The target was a NIPSNAP domain-containing protein from the Terrabacteria group. Its site combined a stretch of strands bearing hydrophobic side chains, a long loop and parts of the nearby helices, with several arginines among them.

Target sequence: MYVIRRVYDVKPGSARKVASLMQQQGDAYTAAGQRSKVTIYFNGGTLPGDTNRVYMQWTDATIDSPYREGVPSVPEAAPFGAQMREHVISNRIEFFEMMIPEKMQAD

The starting binder, a helical minibinder of 87 residues: SEIEKEIKSLLKEIAKQKDSKEKEKLYKKLIKLVEKAAKKPDKAIMKQIEEYAKKAIKDPKNAAMYLDILVMLIIAYLGLDPADFNQ

Predicted complex (target, then binder):
Amino acid sequence: MYVIRRVYDVKPGSARKVASLMQQQGDAYTAAGQRSKVTIYFNGGTLPGDTNRVYMQWTDATIDSPYREGVPSVPEAAPFGAQMREHVISNRIEFFEMMIPEKMQAD
Amino acid sequence: SEIEKEIKSLLKEIAKQKDSKEKEKLYKKLIKLVEKAAKKPDKAIMKQIEEYAKKAIKDPKNAAMYLDILVMLIIAYLGLDPADFNQ
């Protein structure tokens, strides 16, 4: 079981807008059966933290890309990606393993 | 863009290639194209891309997973959206 996280650095003042677009993009992939339900989070400025970052996180049993042979396109997601681009400075992707009983290390 | 189309085509070719020497040539070409395409160069991310390309060559049992990781790393590094890349 894996956790995958995309981290977006965004222009000042745009985090909520980017988060809204990311939710719609993520939901389109989930509806197409290509990604589990996404969790989007950000700091809106009322809490300590970086207000110029937006996070999208999901879990899956396998690491699958949208470009794997036989994976159909999801045209419903495209408009949200296009709209995000003007607000996004950069993004990266991070990969994690979920802690599960089989991974418990004795000692 | 034309570089993005080249990267797409190369990734599909890598997925189909069975000969390890030809696959290694394709990965080297991919790494060069990604490095050329980056708007915000980052040595640490390029090192990850190179590392996972080597893993895909050295560990055929897991090569499909490593290629999927590479695709997602490249999409993020180049600032692409999966939907845009799949157009």

All the structures and binding effects described here were computed, and none was measured.

Trial 1 made Asp68Tyr + Ile69Tyr + Pro82Phe in the binder. On its fourth helix, Asp68 had formed a salt bridge with target Arg68 and a hydrogen bond with target Ser65, while Ile69 lay against target Ile63 and Phe95. Pro82, on the fifth helix, had touched target Pro66. Predicted binding was weaker, and the variant could not be placed reliably. The aromatic rings may have crowded the interface, and tyrosine could not replace the aspartate's charge.

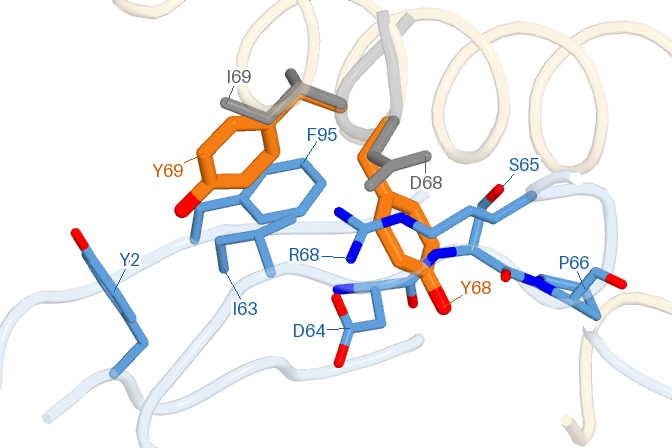
Asp68Tyr + Ile69Tyr laid onto the earlier pose near target Ile63, Ser65, Arg68 and Phe95, with old side chains gray, new ones orange and target residues blue. Each close-up shows one of several predicted models, with close polar atoms joined by dashes; only those that persist from model to model count as bonds in the text.

Trial 2 tried Lys40Arg + Ile69Arg + Val71Phe. Loop residue Lys40 had grazed target Ile89 and Ser90, Ile69 had covered target Ile63 and Phe95, and Val71 had rested on target Ser65. The set was expected to hurt. No dependable pose emerged, but putting a charge against that hydrophobic pair was a plausible cost.

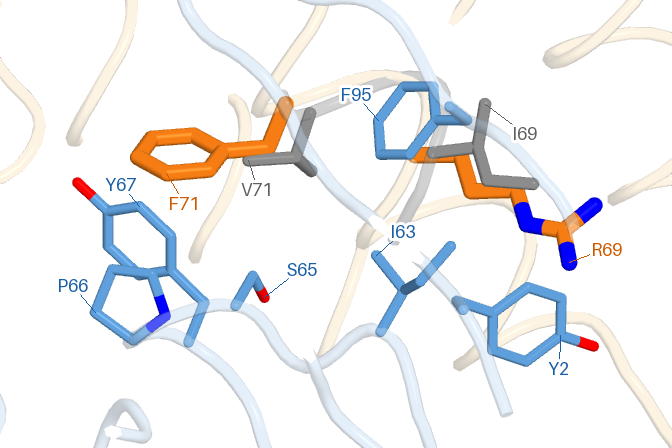
Val71Phe + Ile69Arg near target Ile63, Ser65, Tyr67 and Phe95.

In trial 3, Ala76Leu + Phe85Gly replaced a fourth-helix alanine lying on target Asn91, Arg92 and Ile93 and a fifth-helix ring lying on target Tyr67. Predicted binding was essentially unchanged, so the starting design remained the running best. The pose shifted, with Leu76 keeping the same neighbors but losing a backbone hydrogen bond to target Asn91. Binder Glu4 now reached target Tyr67, perhaps compensating for the missing ring.

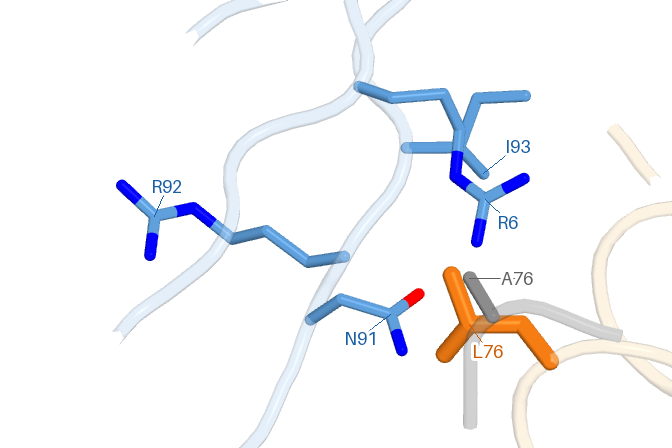
Ala76Leu beside target Arg6, Asn91, Arg92 and Ile93.

Trial 4 introduced Lys40Asn + Phe85Ala + Asn86Lys. Lys40 had only brushed the target, whereas Phe85 and Asn86 had met target Tyr67 and Ser73, respectively. Predicted binding was much stronger, and this became the running best. Asn40 hydrogen-bonded to the backbone of target Ile89, while Ala85 and Lys86 made no lasting contact. Hydrogen bonds also appeared from binder Glu4 to target Tyr67 and from the binder's Pro82 backbone to target Gln34. A short amide suits an exposed strand backbone, and removing the ring may have let the fifth helix settle, but these contributions could not be separated.

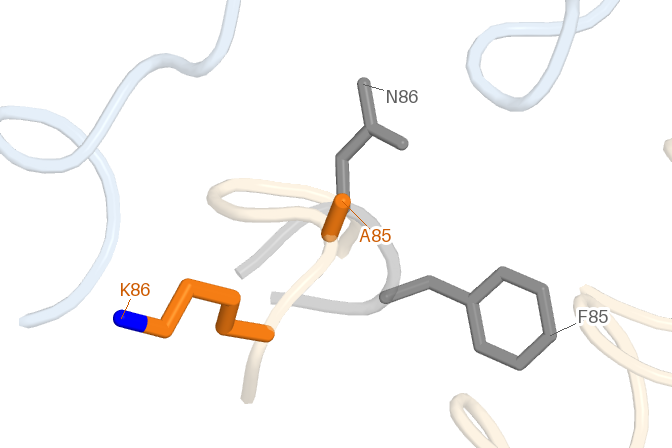
Asn86Lys + Phe85Ala, with the old binder laid onto the new pose and no target residue close enough to draw.

Trial 5 tested Glu4Lys + Leu80Phe + Asp84Ser. Glu4, on the first helix, had bonded to target Tyr67, the backbone of loop residue Leu80 had bonded to target Arg6, and Asp84 had skimmed target Ser73. These substitutions were expected to hurt. Both bonds disappeared, along with those from binder Asn40 to target Ile89 and binder Asp81 to target Gln25, suggesting that the loop around position 80 had been disturbed.

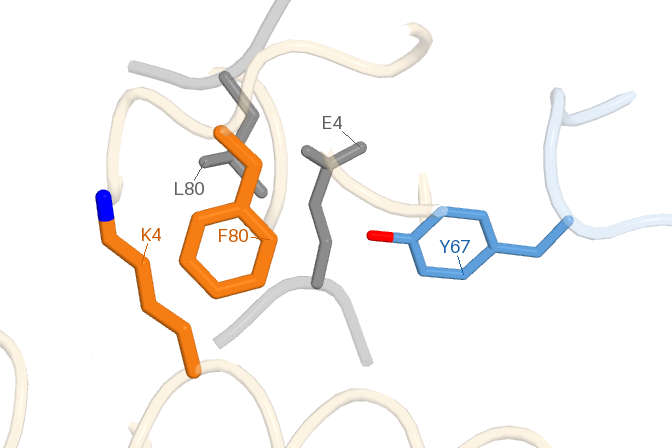
Leu80Phe + Glu4Lys with target Tyr67.

Trial 6 combined Met72Asp + Pro82Leu + Gln87Met. Met72 had reached from the fourth helix to target Ser65, Ile93 and Phe95, Pro82 had sat against target Pro66 and Tyr67, and Gln87 had no regular partner. Predicted binding was far weaker, with no trustworthy pose. Burying a carboxylate against the hydrophobic strand residues was the likeliest problem, though it was not tested alone.

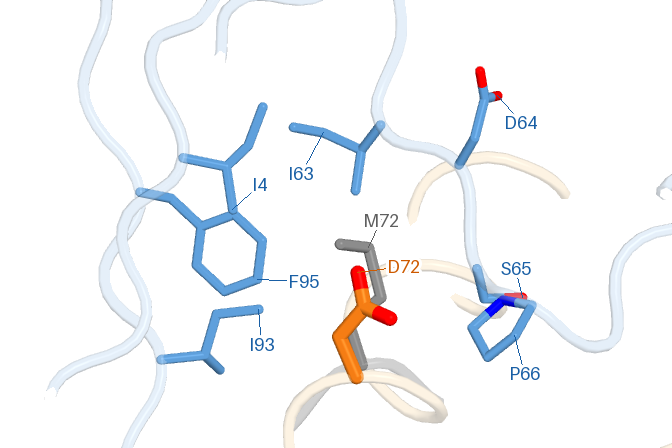
Met72Asp among target Ile4, Ser65, Ile93 and Phe95.

Trial 7, Asn40Leu + Val71His, replaced the amide bonded to target Ile89 and the valine touching target Ser65 and Tyr67. The pair was expected to hurt. His71 gained a hydrogen bond to target Ser65, but leucine could not make the amide's bond, and binder Glu4 and Lys8 left target Tyr67. Those losses probably outweighed the gain.

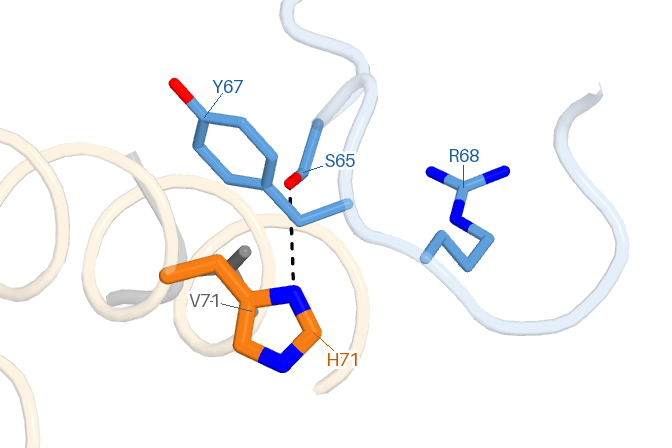
Val71His beside target Ser65, Tyr67 and Arg68.

Trial 8 made Lys8Val + Ala76His + Pro82Ile. Lys8 had touched target Tyr67, Ala76 target Arg92 and Ile93, and Pro82 target Gln34, Pro66 and Tyr67. Predicted binding came out weaker. Val8 kept its contact and His76 reached target Arg6, but Ile82 held no steady contact, and binder Glu4 and Asn40 lost their hydrogen bonds. The added bulk may have unseated the binder.

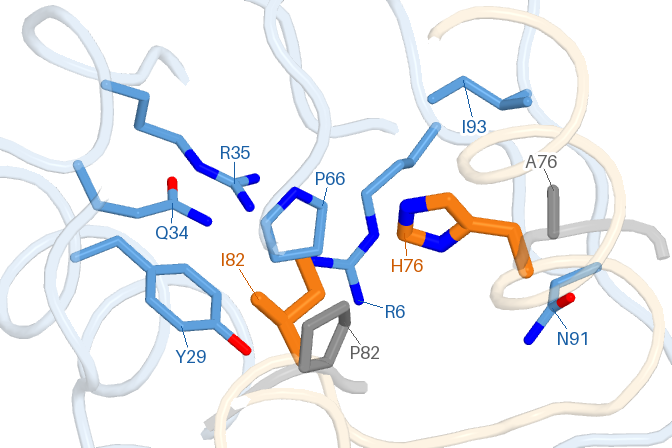
Ala76His + Pro82Ile near target Arg6, Gln34, Pro66 and Ile93.

In trial 9, Glu4Phe + Val71Ile changed two neighbors of target Tyr67, the valine also touching target Ser65. This was expected to hurt badly, and no pose was reliable enough to show why. Given the earlier phenylalanine and histidine, position 71 may have had little spare room, although every enlargement there came with other substitutions.

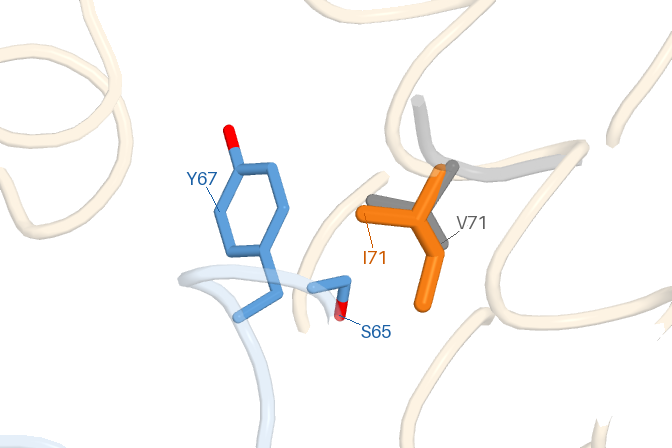
Val71Ile beside target Ser65 and Tyr67.

Trial 10 paired Glu50Lys + Pro82Asp. Glu50, on the third helix, had no stable contact, while Pro82 lay on target Pro66 and Tyr67 with its backbone bonded to target Gln34. Predicted binding was stronger, and both substitutions were carried forward. Asp82 formed salt bridges with target Arg6 and Arg35, and its backbone bonded to target Tyr29 and Gln34. Since Lys50 found no partner, the likelier explanation was an acid complementing this basic patch, as the hydrophobic replacements could not.

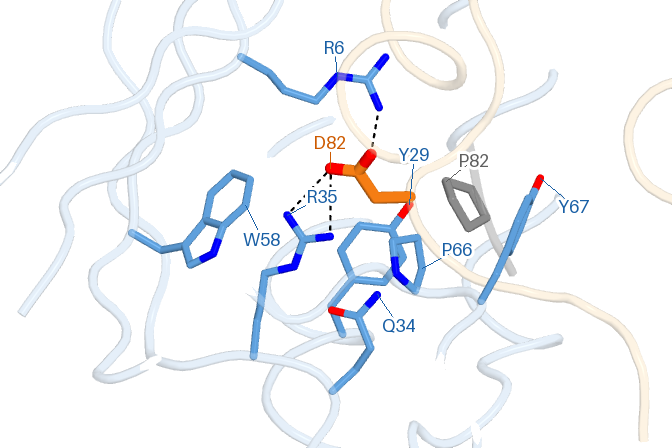
Pro82Asp among target Arg6, Tyr29, Gln34 and Arg35.

Trial 11 brought Glu4Ile + Ala64Arg. Glu4 had still been bonded to target Tyr67, and Ala64, on the fourth helix, had scarcely reached target Arg68. The pair was expected to help and entered the running best. Ile4 only grazed the tyrosine, which binder Leu11 now touched, and Arg64 lay against target Arg68. Arginines can stack despite their like charges, which may have contributed. The Glu4 hydrogen bond appeared dispensable.

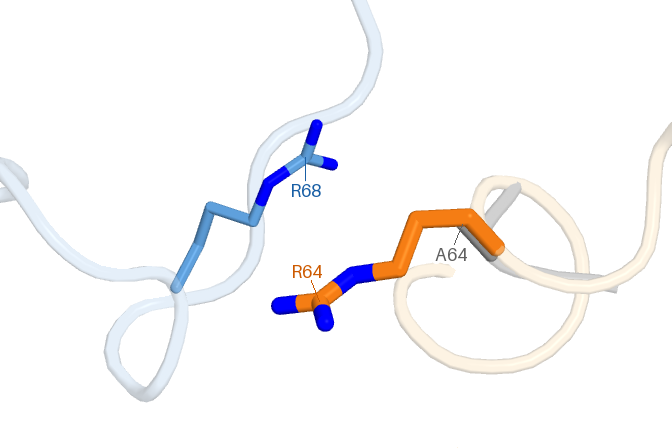
Ala64Arg beside target Arg68.

Trial 12 was Ile3Glu + Leu70Phe + Leu73Ile. Of these, only Leu73 had met the target, lightly, at target Ile93 and Phe95. Predicted binding grew stronger, and all three were kept. Ile73 settled against target Ile93, binder Lys12 met target Tyr67, and binder Asn40 and Arg64 bonded to the backbones of target Ile89 and Ile63, respectively. Isoleucine may have fitted the strand better, though Glu3 and Phe70 could have acted indirectly through the binder's fold.

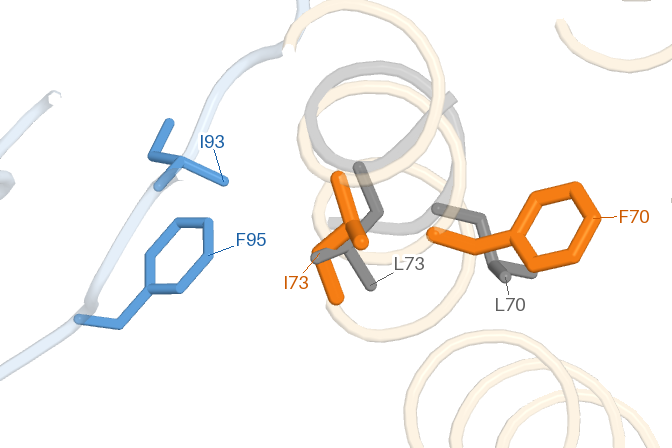
Leu73Ile + Leu70Phe with target Ile93 and Phe95.

Trial 13 tried Arg64Lys + Asp82Pro. Arg64 had engaged target Ile63, Asp64 and Arg68, while Asp82 had made polar contacts with target Tyr29, Gln34 and Arg35. Predicted binding was much weaker. Lys64 retained only the salt bridge to target Asp64, and Pro82 touched target Tyr29 and Pro66 without the polar bonds. This supported the value of the acid at 82, although the loss of arginine's broader contacts could also have mattered.

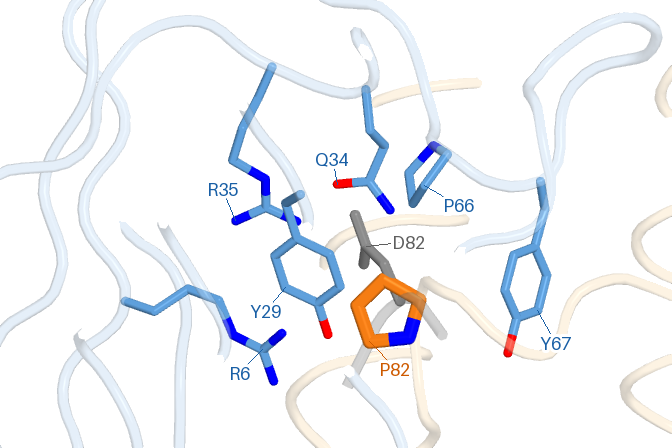
Asp82Pro near target Tyr29, Gln34, Arg35 and Pro66.

In trial 14, Ile75Met + Ala85Leu altered a fourth-helix residue resting on target Pro66 and an alanine whose backbone bonded to target Tyr67. The combination was expected to hurt considerably. Both new side chains lay against that tyrosine, while binder Leu11 and Lys12 lost it, as though the longer side chains had displaced the first helix.

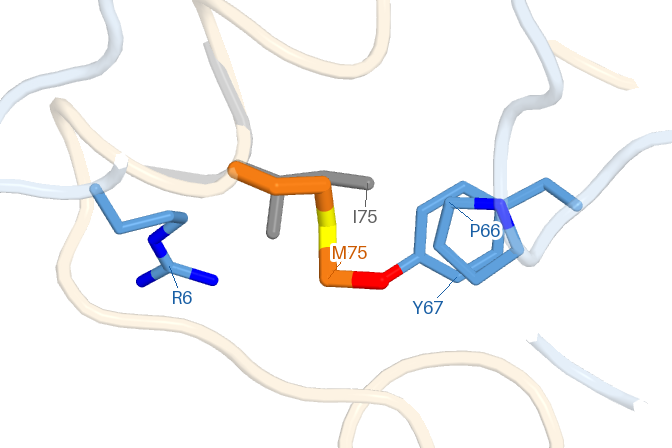
Ile75Met near target Arg6, Pro66 and Tyr67.

Trial 15 made Arg64His + Leu80Met + Asp84Asn. Arg64 and Asp84 had formed salt bridges with target Asp64 and Arg85, respectively, and the Leu80 backbone had bonded to target Arg6. Weaker binding was predicted. His64 hydrogen-bonded to target Asp64, Met80 brushed target Tyr67, and Asn84 touched target Pro75. Both salt bridges were gone, as was one from binder Asp81 to target Arg6, so poorer charge pairing was a reasonable explanation.

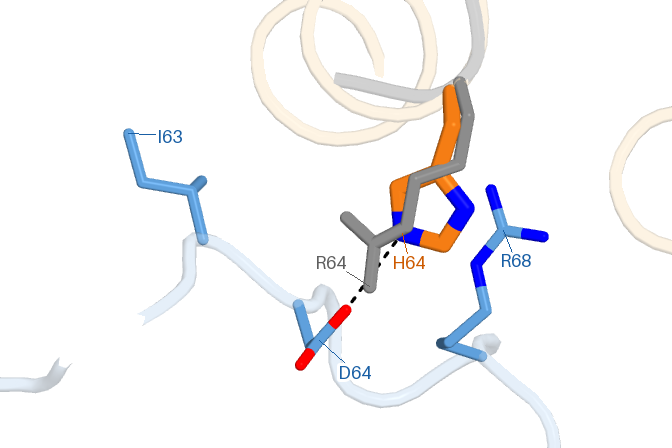
Arg64His beside target Ile63, Asp64 and Arg68.

Trial 16, Arg64Glu + Ala85Asp, put acids in place of the arginine spanning target Ile63, Asp64 and Arg68 and the alanine bonded to target Tyr67. It was expected to hurt. Glu64 formed a salt bridge with target Arg68 but gave up the other two partners, Asp85 had no steady contact, and binder Asn40, Leu80 and Asp81 lost hydrogen bonds. The new charge pair apparently did not repay those losses.

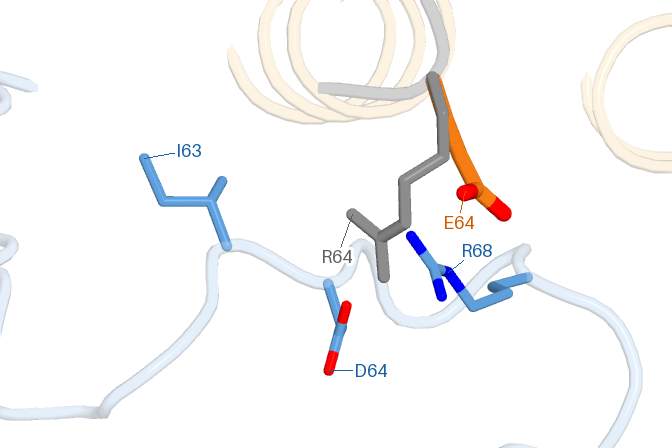
Arg64Glu beside target Ile63, Asp64 and Arg68.

The best design overall came from trial 12, with a confidently modelled interface and much stronger predicted binding than the start. It carried Ile3Glu + Glu4Ile + Lys40Asn + Glu50Lys + Ala64Arg + Leu70Phe + Leu73Ile + Pro82Asp + Phe85Ala + Asn86Lys.

Its sequence: SEEIKEIKSLLKEIAKQKDSKEKEKLYKKLIKLVEKAAKNPDKAIMKQIKEYAKKAIKDPKNARMYLDIFVMIIIAYLGLDDADAKQ

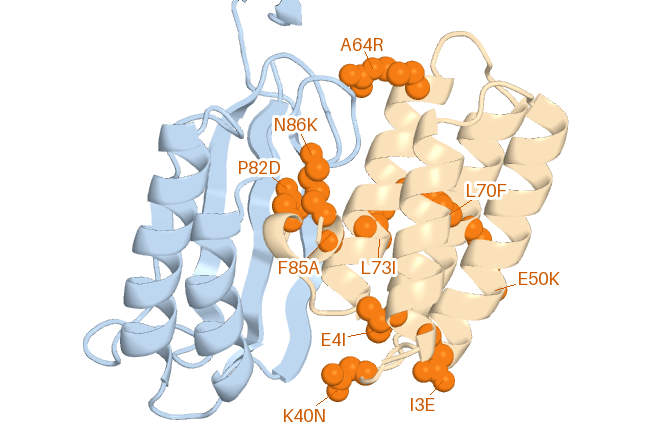
The whole final complex, with the target pale blue, the binder pale orange and the side chains that differ from the start as orange spheres.

The predictions favored a binder with a closely fitted, largely hydrophobic fourth helix: Ile69, Met72 and Ile73 over target Ile93 and Phe95, and the compact Val71 and Ile75 against the target loop from Ser65 to Tyr67. Beside it they favored acids, with binder Asp81, Asp82 and Asp84 meeting target Arg6, Arg35 and Arg85. Binder Arg64 and Asp68 paired with target Asp64 and Arg68, a short amide at binder position 40 reached the backbone of target Ile89, and a small residue at binder position 85 seemed to leave room around target Tyr67. Because substitutions always came in groups, each preference remained an inference. The changes that the predictions argued against were charges at binder positions 69 and 72, larger or longer side chains at 71 and 75, replacement of Leu80 or Arg64, and hydrophobic residues in place of the acid at 82.